Engineer: What is the target, and where does the binder sit?

Analyst: It is an ABC transporter, possibly just one domain. A 63-residue minibinder pairs with an exposed strand and rests a helix against the neighbouring loops. Every structure and outcome here is predicted by a model, with no binding measured.

Engineer: The target sequence is MSSEPVDPVAANAIAPNAPPLLHLTGAGGPLPNGSTLLPLQLALQPGLTWITGGEGRGKSTLLALMAGTARVNGPEVGQLVWQVARPAFGPATTRSLETPTDPKLDALVAADWMAERSRAFTAWQADTAAQLVEAFALAEHMPKPFYMLSAGSRRKMGLVVSAASGAHVTLLDTPFAALDGRSSRVLCELLVAAANTQRAWVVADYVVPAALAQVALSAAVDLGD

The starting binder is MIVRERSREEELYGLTLKVKVVKLSDGSYLVHGEISWEPGTDVSDEEFAEAYERAEEIAEELA

The two are predicted to dock like this:
Amino acid sequence: MSSEPVDPVAANAIAPNAPPLLHLTGAGGPLPNGSTLLPLQLALQPGLTWITGGEGRGKSTLLALMAGTARVNGPEVGQLVWQVARPAFGPATTRSLETPTDPKLDALVAADWMAERSRAFTAWQADTAAQLVEAFALAEHMPKPFYMLSAGSRRKMGLVVSAASGAHVTLLDTPFAALDGRSSRVLCELLVAAANTQRAWVVADYVVPAALAQVALSAAVDLGD
Amino acid sequence: MIVRERSREEELYGLTLKVKVVKLSDGSYLVHGEISWEPGTDVSDEEFAEAYERAEEIAEELA
């Protein structure tokens, strides 16, 4: 796979040359804003993948493709193909892409939403969720419906679920947006740990933070300006 | 080493779902999924998400 990283720390020695956690083929086509997401083939290995791109270059669309919640209609895209290794039996949502800013969720109480999301993930990490609720100062917001939360607090709710999900593929859409310095440092620490995990974490954002400059990315994708 | 391999094909909303589950001797699984369509197929995002969820249900049934 041309996009597959060469990583000597390839997560573990369980399966040399193991298939990627997620492999997309034929991804590309017109975007709602009239520009074009160029065709690409993307394979996700354990660790941290970074997708950079300017406003409107297709970051959110690409993540939705990876999550299986959207498609791009075009002459070169007529399929979504994925391959997932499951080390244990049982159903689990293998991908996490949380959209807590969706207006359809406005009336849901934040705590109820998180409880519902936690039930979707068989590998849910309750201690991680509790630690991040504290680190992001979300405790006072948990009993409130989402419409009473700022956009930043709703985004942090999404980050808690994504991190705690244990999902094989964890997708983060512009996760640094609207974060203060303390919250940004919490997220950076989380992503440093993600680079050394059996999970594939994908961040779509504008720039790689300086705090992550020494992290060995499994892949980097540039959608252009 | 492959212990067993099962596959299924279904159609939903004009989408073709193909799922294959391979059980390995170490107790783990490989799940291969495909959703395909003719360009121009008229499917809402909600219907596509339902198709994806159906493909994951099929994988569970085959496992």
């Amino acid at each position: 796979m041309s996009s597959e990283p060469v990583d000597p720390v390839a997560a573990n020695a369980i399966a040399p040359n193991a298939p990627p956690l997620l492999h997309l083929t034929g991804a590309g086509g017109p975007l709602p804003n009239g520009s074009t997401l160029l065709p690409l083939q993307l394979a996700l290995q354990p660790g941290l993948t970074w997708i950079t791109g300017g406003e409107g270059r297709g970051k959110s669309t690409l993540l939705a493709l990876m999550a299986g919640t959207a498609r791009v209609n075009g002459p070169e895209v007529g399929q979504l193909v994925w391959q997932v290794a499951r080390p244990a039996f049982g159903p689990a949502t293998t991908r996490s892409l949380e959209t807590p800013t969706d207006p359809k969720l406005d009336a849901l109480v934040a705590a109820d939403w998180m409880a519902e999301r936690s039930r979707a993930f068989t590998a849910w990490q309750a201690d991680t969720a509790a630690q991040l609720v504290e680190a992001f100062a979300l405790a006072e917001h948990m009993p409130k419906p989402f419409y009473m939360l700022s956009a930043g607090s709703r985004r942090k709710m999404g980050l808690v679920v994504s991190a705690a999900s244990g999902a094989h593929v964890t997708l983060l859409d512009t996760p640094f947006a609207a974060l203060d310095g303390r919250s940004s440092r919490v997220l950076c620490e989380l992503l440093v740990a993600a680079a050394n995990t059996q999970r594939a974490w994908v961040v779509a954002d504008y720039v790689v933070p300086a705090a992550l400059a020494q992290v060995a990315l499994s892949a980097a994708v540039d959608l252009g300006d | 080493m492959i212990v067993r391999e099962r596959s299924r094909e279904e159609e939903l909303y004009g989408l073709t779902l193909k799922v294959k589950v391979v059980k390995l001797s170490d107790g783990s699984y490989l799940v291969h999924g495909e959703i395909s369509w003719e360009p121009g197929t008229d499917v809402s995002d909600e219907e596509f998400a339902e198709a994806y969820e159906r493909a994951e249900e099929i994988a569970e049934e085959l496992a």

What does W37S do?

Analyst: The binder's loop residue Trp37 lies against target Arg71, Val77, Gly78 and Gln79, with a backbone hydrogen bond to Gly78. The variant is predicted to bind far worse. No reliable pose emerges, probably because serine cannot replace the broad indole surface.

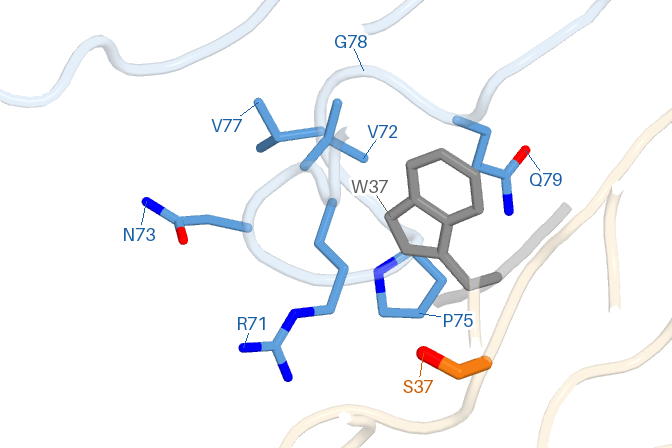
W37S near target Arg71 and Gly78, with the old side chain gray, the new one orange and target residues blue. These views use one predicted model apiece and draw its polar contacts as dashes; only those that persist from model to model count as bonds in the text.

Engineer: And E60G?

Analyst: Glu60, on the binder's helix, touches target Pro91. The prediction is essentially unchanged, so the starting design remains the running best. Glycine only grazes target Phe89, suggesting this side chain contributes little.

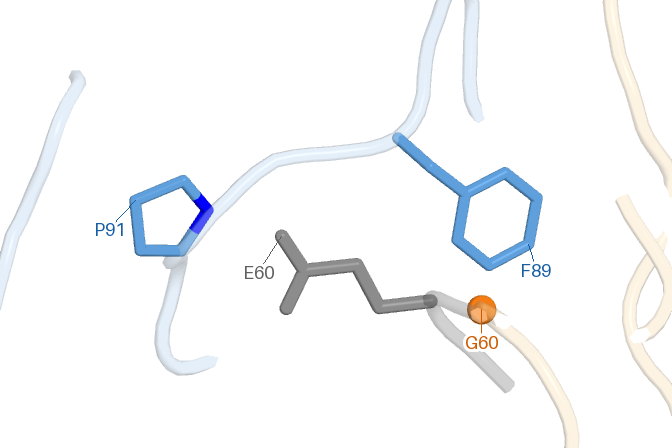
E60G beside target Phe89 and Pro91.

Engineer: What about F48L?

Analyst: Phe48 reaches from the helix to target Gly68, Ala70, Arg71 and Leu80. This variant comes out far behind in the prediction, with no dependable placement. The shorter, branched leucine may fit that space badly.

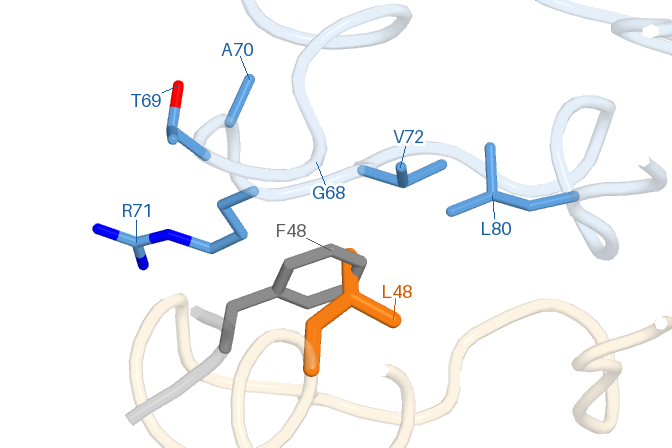
F48L among target Gly68, Ala70, Arg71 and Leu80.

Engineer: How does I35S fare?

Analyst: Ile35, in the pairing strand, makes a backbone hydrogen bond to target Leu80 and leans on Trp82. Serine gives a poorer predicted binder. Its pose is uncertain, plausibly because a small polar group withdraws hydrophobic support from the paired strands.

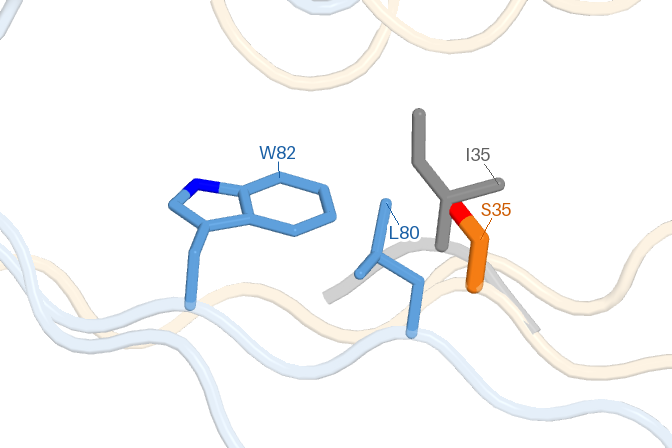
I35S beside target Leu80 and Trp82.

Engineer: What happens with T41I?

Analyst: Thr41, in the binder's loop, has a backbone hydrogen bond to target Arg71. The variant comes out ahead in the prediction and becomes the running best. Isoleucine merely brushes target Val72, Asn73 and Gly74, while binder Trp37 gains contact with Val72 and Pro39 with Val77. The benefit may come from the loop resettling.

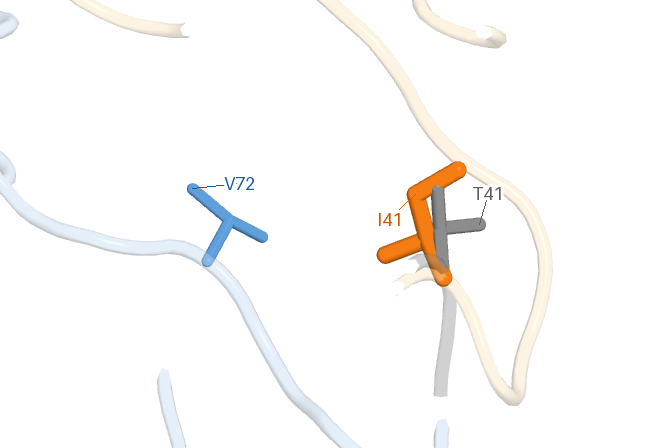
T41I near target Val72, with the old binder overlaid on the new pose.

Engineer: On that design, A49V?

Analyst: The helix's Ala49 touches target Thr69 and bonds, backbone to backbone, with Gly68. Valine makes a much poorer predicted binder. It still meets Thr69, but that bond goes, as does binder Asp42's salt bridge to target Arg71. Branching probably hinders the helix's close approach.

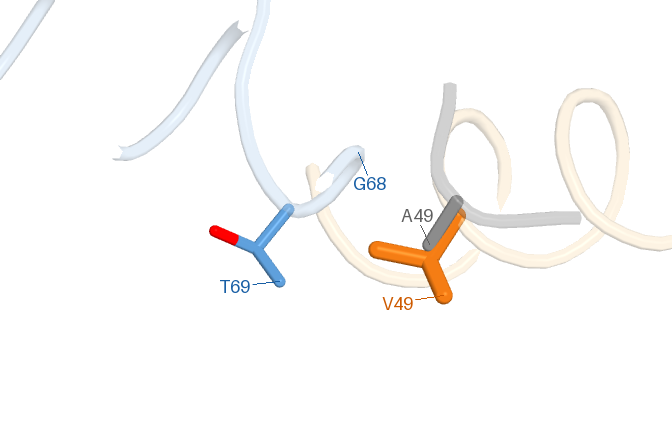
A49V beside target Gly68 and Thr69.

Engineer: And Y52E?

Analyst: Tyr52, also helical, contacts target Ala67, Gly68, Leu80, Trp82 and Arg95, hydrogen-bonding to the last. The variant is predicted to bind much worse. The model finds no convincing pose. Glutamate could pair with arginine, but likely cannot replace a ring among hydrophobic neighbours.

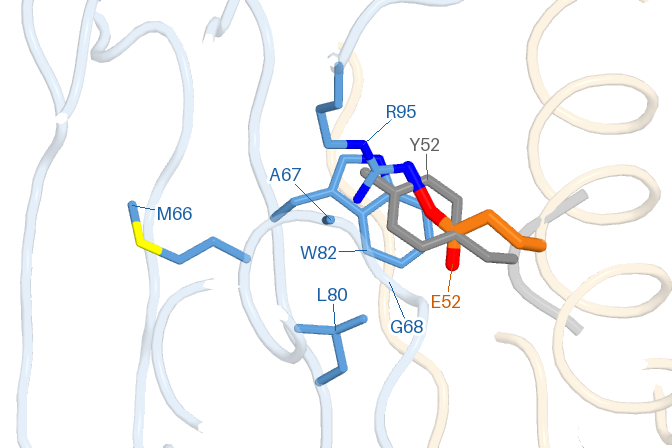
Y52E among target Leu80, Trp82 and Arg95.

Engineer: What does I35W do?

Analyst: Ile35 still bonds to target Leu80 and rests on Trp82. Tryptophan comes out behind in the prediction. It keeps the bond and touches both residues, but the binder's loop loses links to target Arg71, Val72 and Gly74. Its bulk may displace that loop.

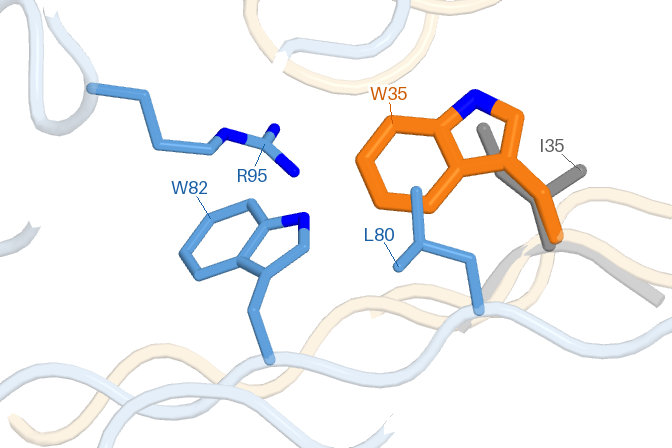
I35W near target Leu80, Trp82 and Arg95.

Engineer: How about W37F?

Analyst: Trp37 now covers target Val72, Gly78 and Gln79. This variant is a poorer predicted binder. Phenylalanine keeps the Gly78 backbone bond and meets Arg71, but leaves Val72 and Gln79, suggesting the smaller ring spans too little.

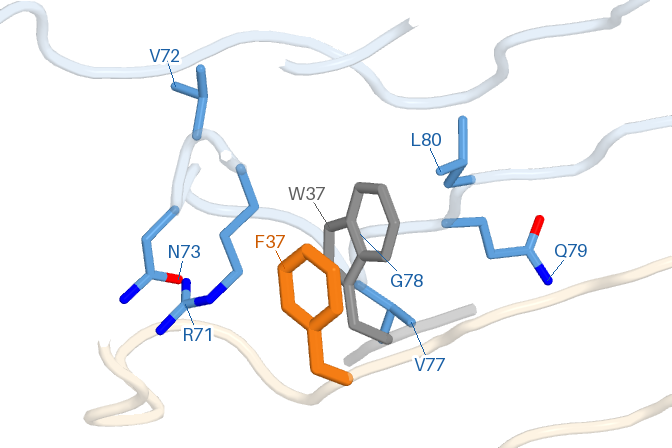
W37F near target Arg71, Val72, Gly78 and Gln79.

Engineer: And D45N?

Analyst: Asp45, early in the helix, sits against target Ala70 and Arg71. The variant is predicted to bind better and takes over as the running best. Asparagine stays on Ala70 and hydrogen-bonds to Arg71's backbone, although binder Asp42 loses its salt bridge. Unlike aspartate, the amide can donate a hydrogen bond, which may explain the gain.

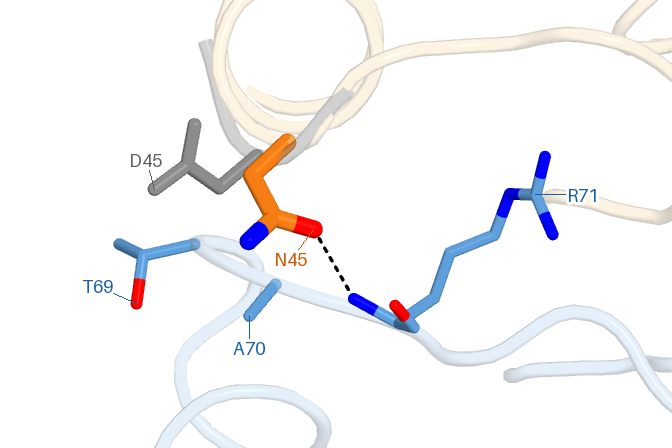
D45N beside target Ala70 and Arg71.

Engineer: With both substitutions kept, what about E56F?

Analyst: Glu56, on the helix, forms salt bridges with target Arg86 and Arg95. Phenylalanine comes out far behind in the prediction. It settles against target Trp82 and Thr94, while binder Tyr52 loses its Trp82 contact and Arg95 hydrogen bond. Beyond removing the bridges, the ring seems to crowd Tyr52.

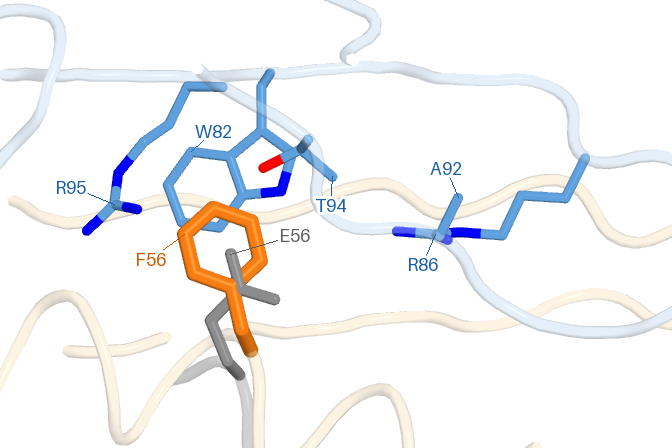
E56F among target Trp82, Arg86, Thr94 and Arg95.

Engineer: What does W37M give?

Analyst: Here Trp37 touches target Arg71, Gly78 and Gln79. The variant is predicted to bind far worse. Methionine retains the Gly78 backbone bond but lies only against Arg71, so hydrophobicity without breadth appears insufficient.

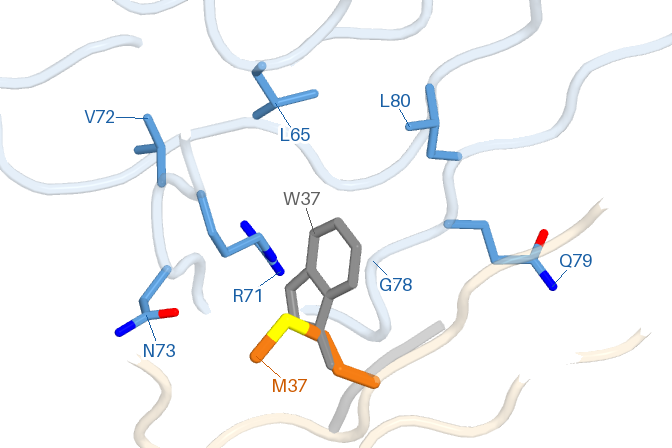
W37M near target Arg71, Gly78 and Gln79.

Engineer: And F48Y?

Analyst: Phe48 currently contacts target Leu65, Gly68, Ala70 and Arg71. Tyrosine yields a far poorer predicted binder. It preserves those contacts and adds a hydrogen bond to Leu65's backbone, so the contacts hardly explain the drop. Burying a hydroxyl may be costly.

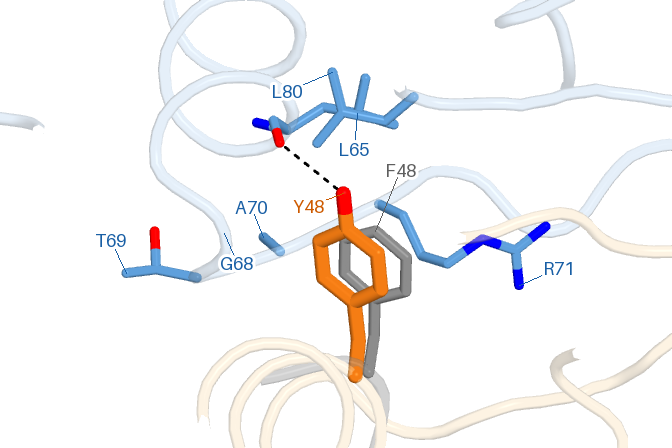
F48Y among target Leu65, Gly68, Ala70 and Arg71.

Engineer: How does V43Y do?

Analyst: The loop's Val43 makes a backbone hydrogen bond to target Arg71. In the prediction, the variant comes out far behind. The bond survives, tyrosine lies against Arg71, and binder Asp42 regains its salt bridge. Those gains leave the result unexplained.

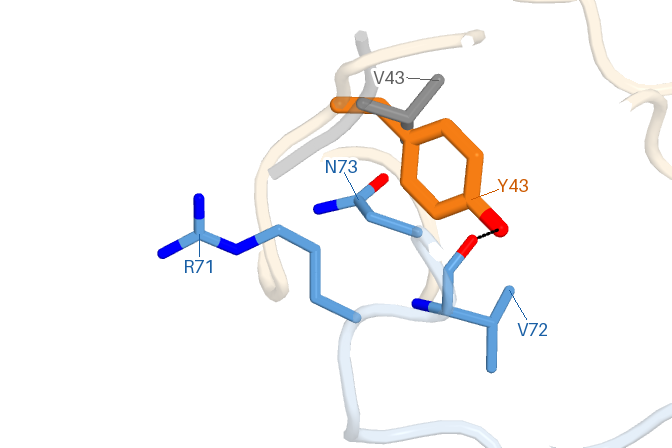
V43Y beside target Arg71, Val72 and Asn73.

Engineer: What about E34K?

Analyst: Glu34, on the pairing strand, touches target Gln79 and Val81 and hydrogen-bonds to Gln79. The variant is predicted to bind worse. Lysine keeps these contacts, but binder Asn45 and Phe48 let go of target Arg71. Reversing the charge may shift the pose against this arginine-rich site.

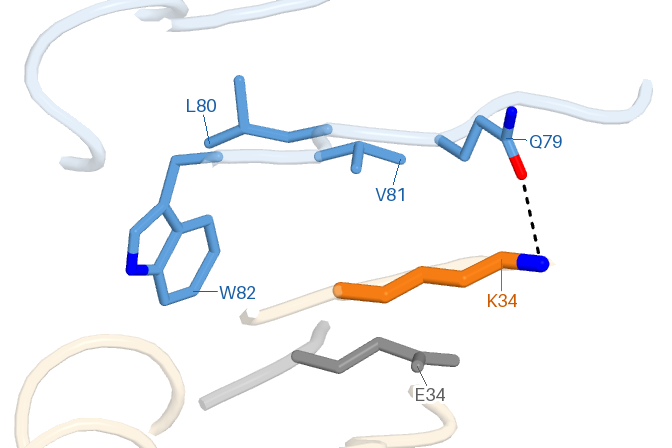
E34K beside target Gln79 and Val81.

Engineer: And F48M?

Analyst: Phe48 again starts against target Leu65, Gly68, Ala70 and Arg71. Methionine comes out about level in the prediction and is not carried forward. It touches target Gly68 and Val72. Perhaps its flexible, nonpolar chain adapts where leucine's branching and tyrosine's hydroxyl cannot.

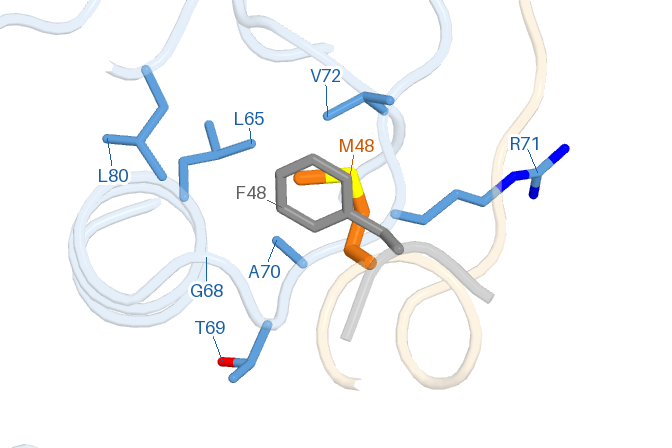
F48M near target Gly68, Arg71 and Val72.

Engineer: What does G33S do?

Analyst: Gly33, within the pairing strand, bonds to target Trp82 through the backbone. Serine makes a better predicted binder, now the running best. The bond remains, binder Trp37 and Phe48 reach target Leu80, and Phe48 also meets Trp82. Serine may steady the strand, being less flexible than glycine.

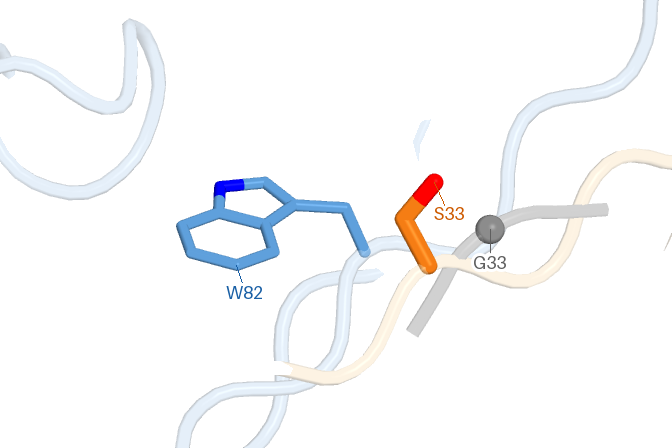
G33S beside target Trp82.

Engineer: On that design, E56Q?

Analyst: Glu56 still bridges target Arg86 and Arg95. The variant is predicted to bind about as well, and the running best stays. Glutamine only skims Arg95, so the salt bridges look dispensable, and phenylalanine's penalty more likely reflects its ring.

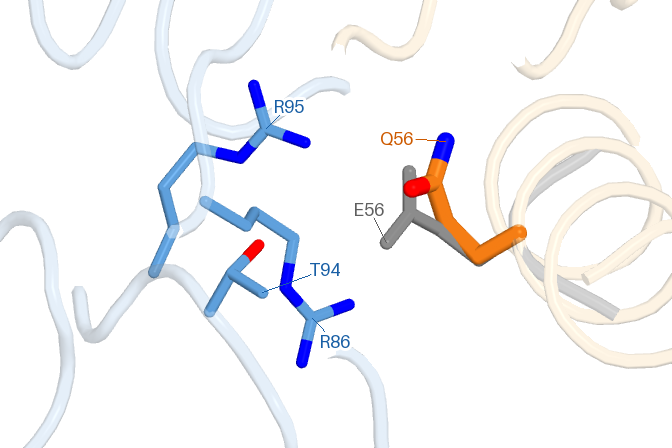
E56Q near target Arg86 and Arg95.

Engineer: Which design is best overall?

Analyst: The one carrying G33S, T41I and D45N. It is predicted to bind far better than the start, with a confidently modelled interface. Its sequence is MIVRERSREEELYGLTLKVKVVKLSDGSYLVHSEISWEPGIDVSNEEFAEAYERAEEIAEELA

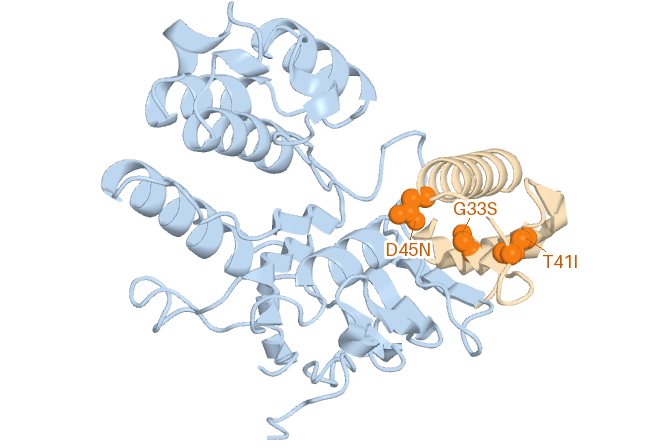
The final complex, with the target pale blue, the binder pale orange and side chains differing from the start as orange spheres.

Engineer: What does this target want from a binder?

Analyst: The predictions favor a strand whose residues 29, 31, 33 and 35 pair with the backbones of target Arg86, Val84, Trp82 and Leu80. Along it, they prefer serine to glycine at 33, glutamate to lysine at 34, and a medium hydrophobe, isoleucine, at 35.

Around target Arg71, Leu80 and Trp82, they favor tryptophan at binder position 37, phenylalanine or methionine at 48, and tyrosine at 52. Isoleucine suits 41, a neutral amide suits 45, and a small alanine suits 49 beside target Thr69. Negative charge looks optional at 56 and 60.

They disfavor shrinking binder Trp37, leucine or tyrosine at 48, glutamate at 52, and added bulk at 35, 43, 49 or 56, even when it brings new contacts.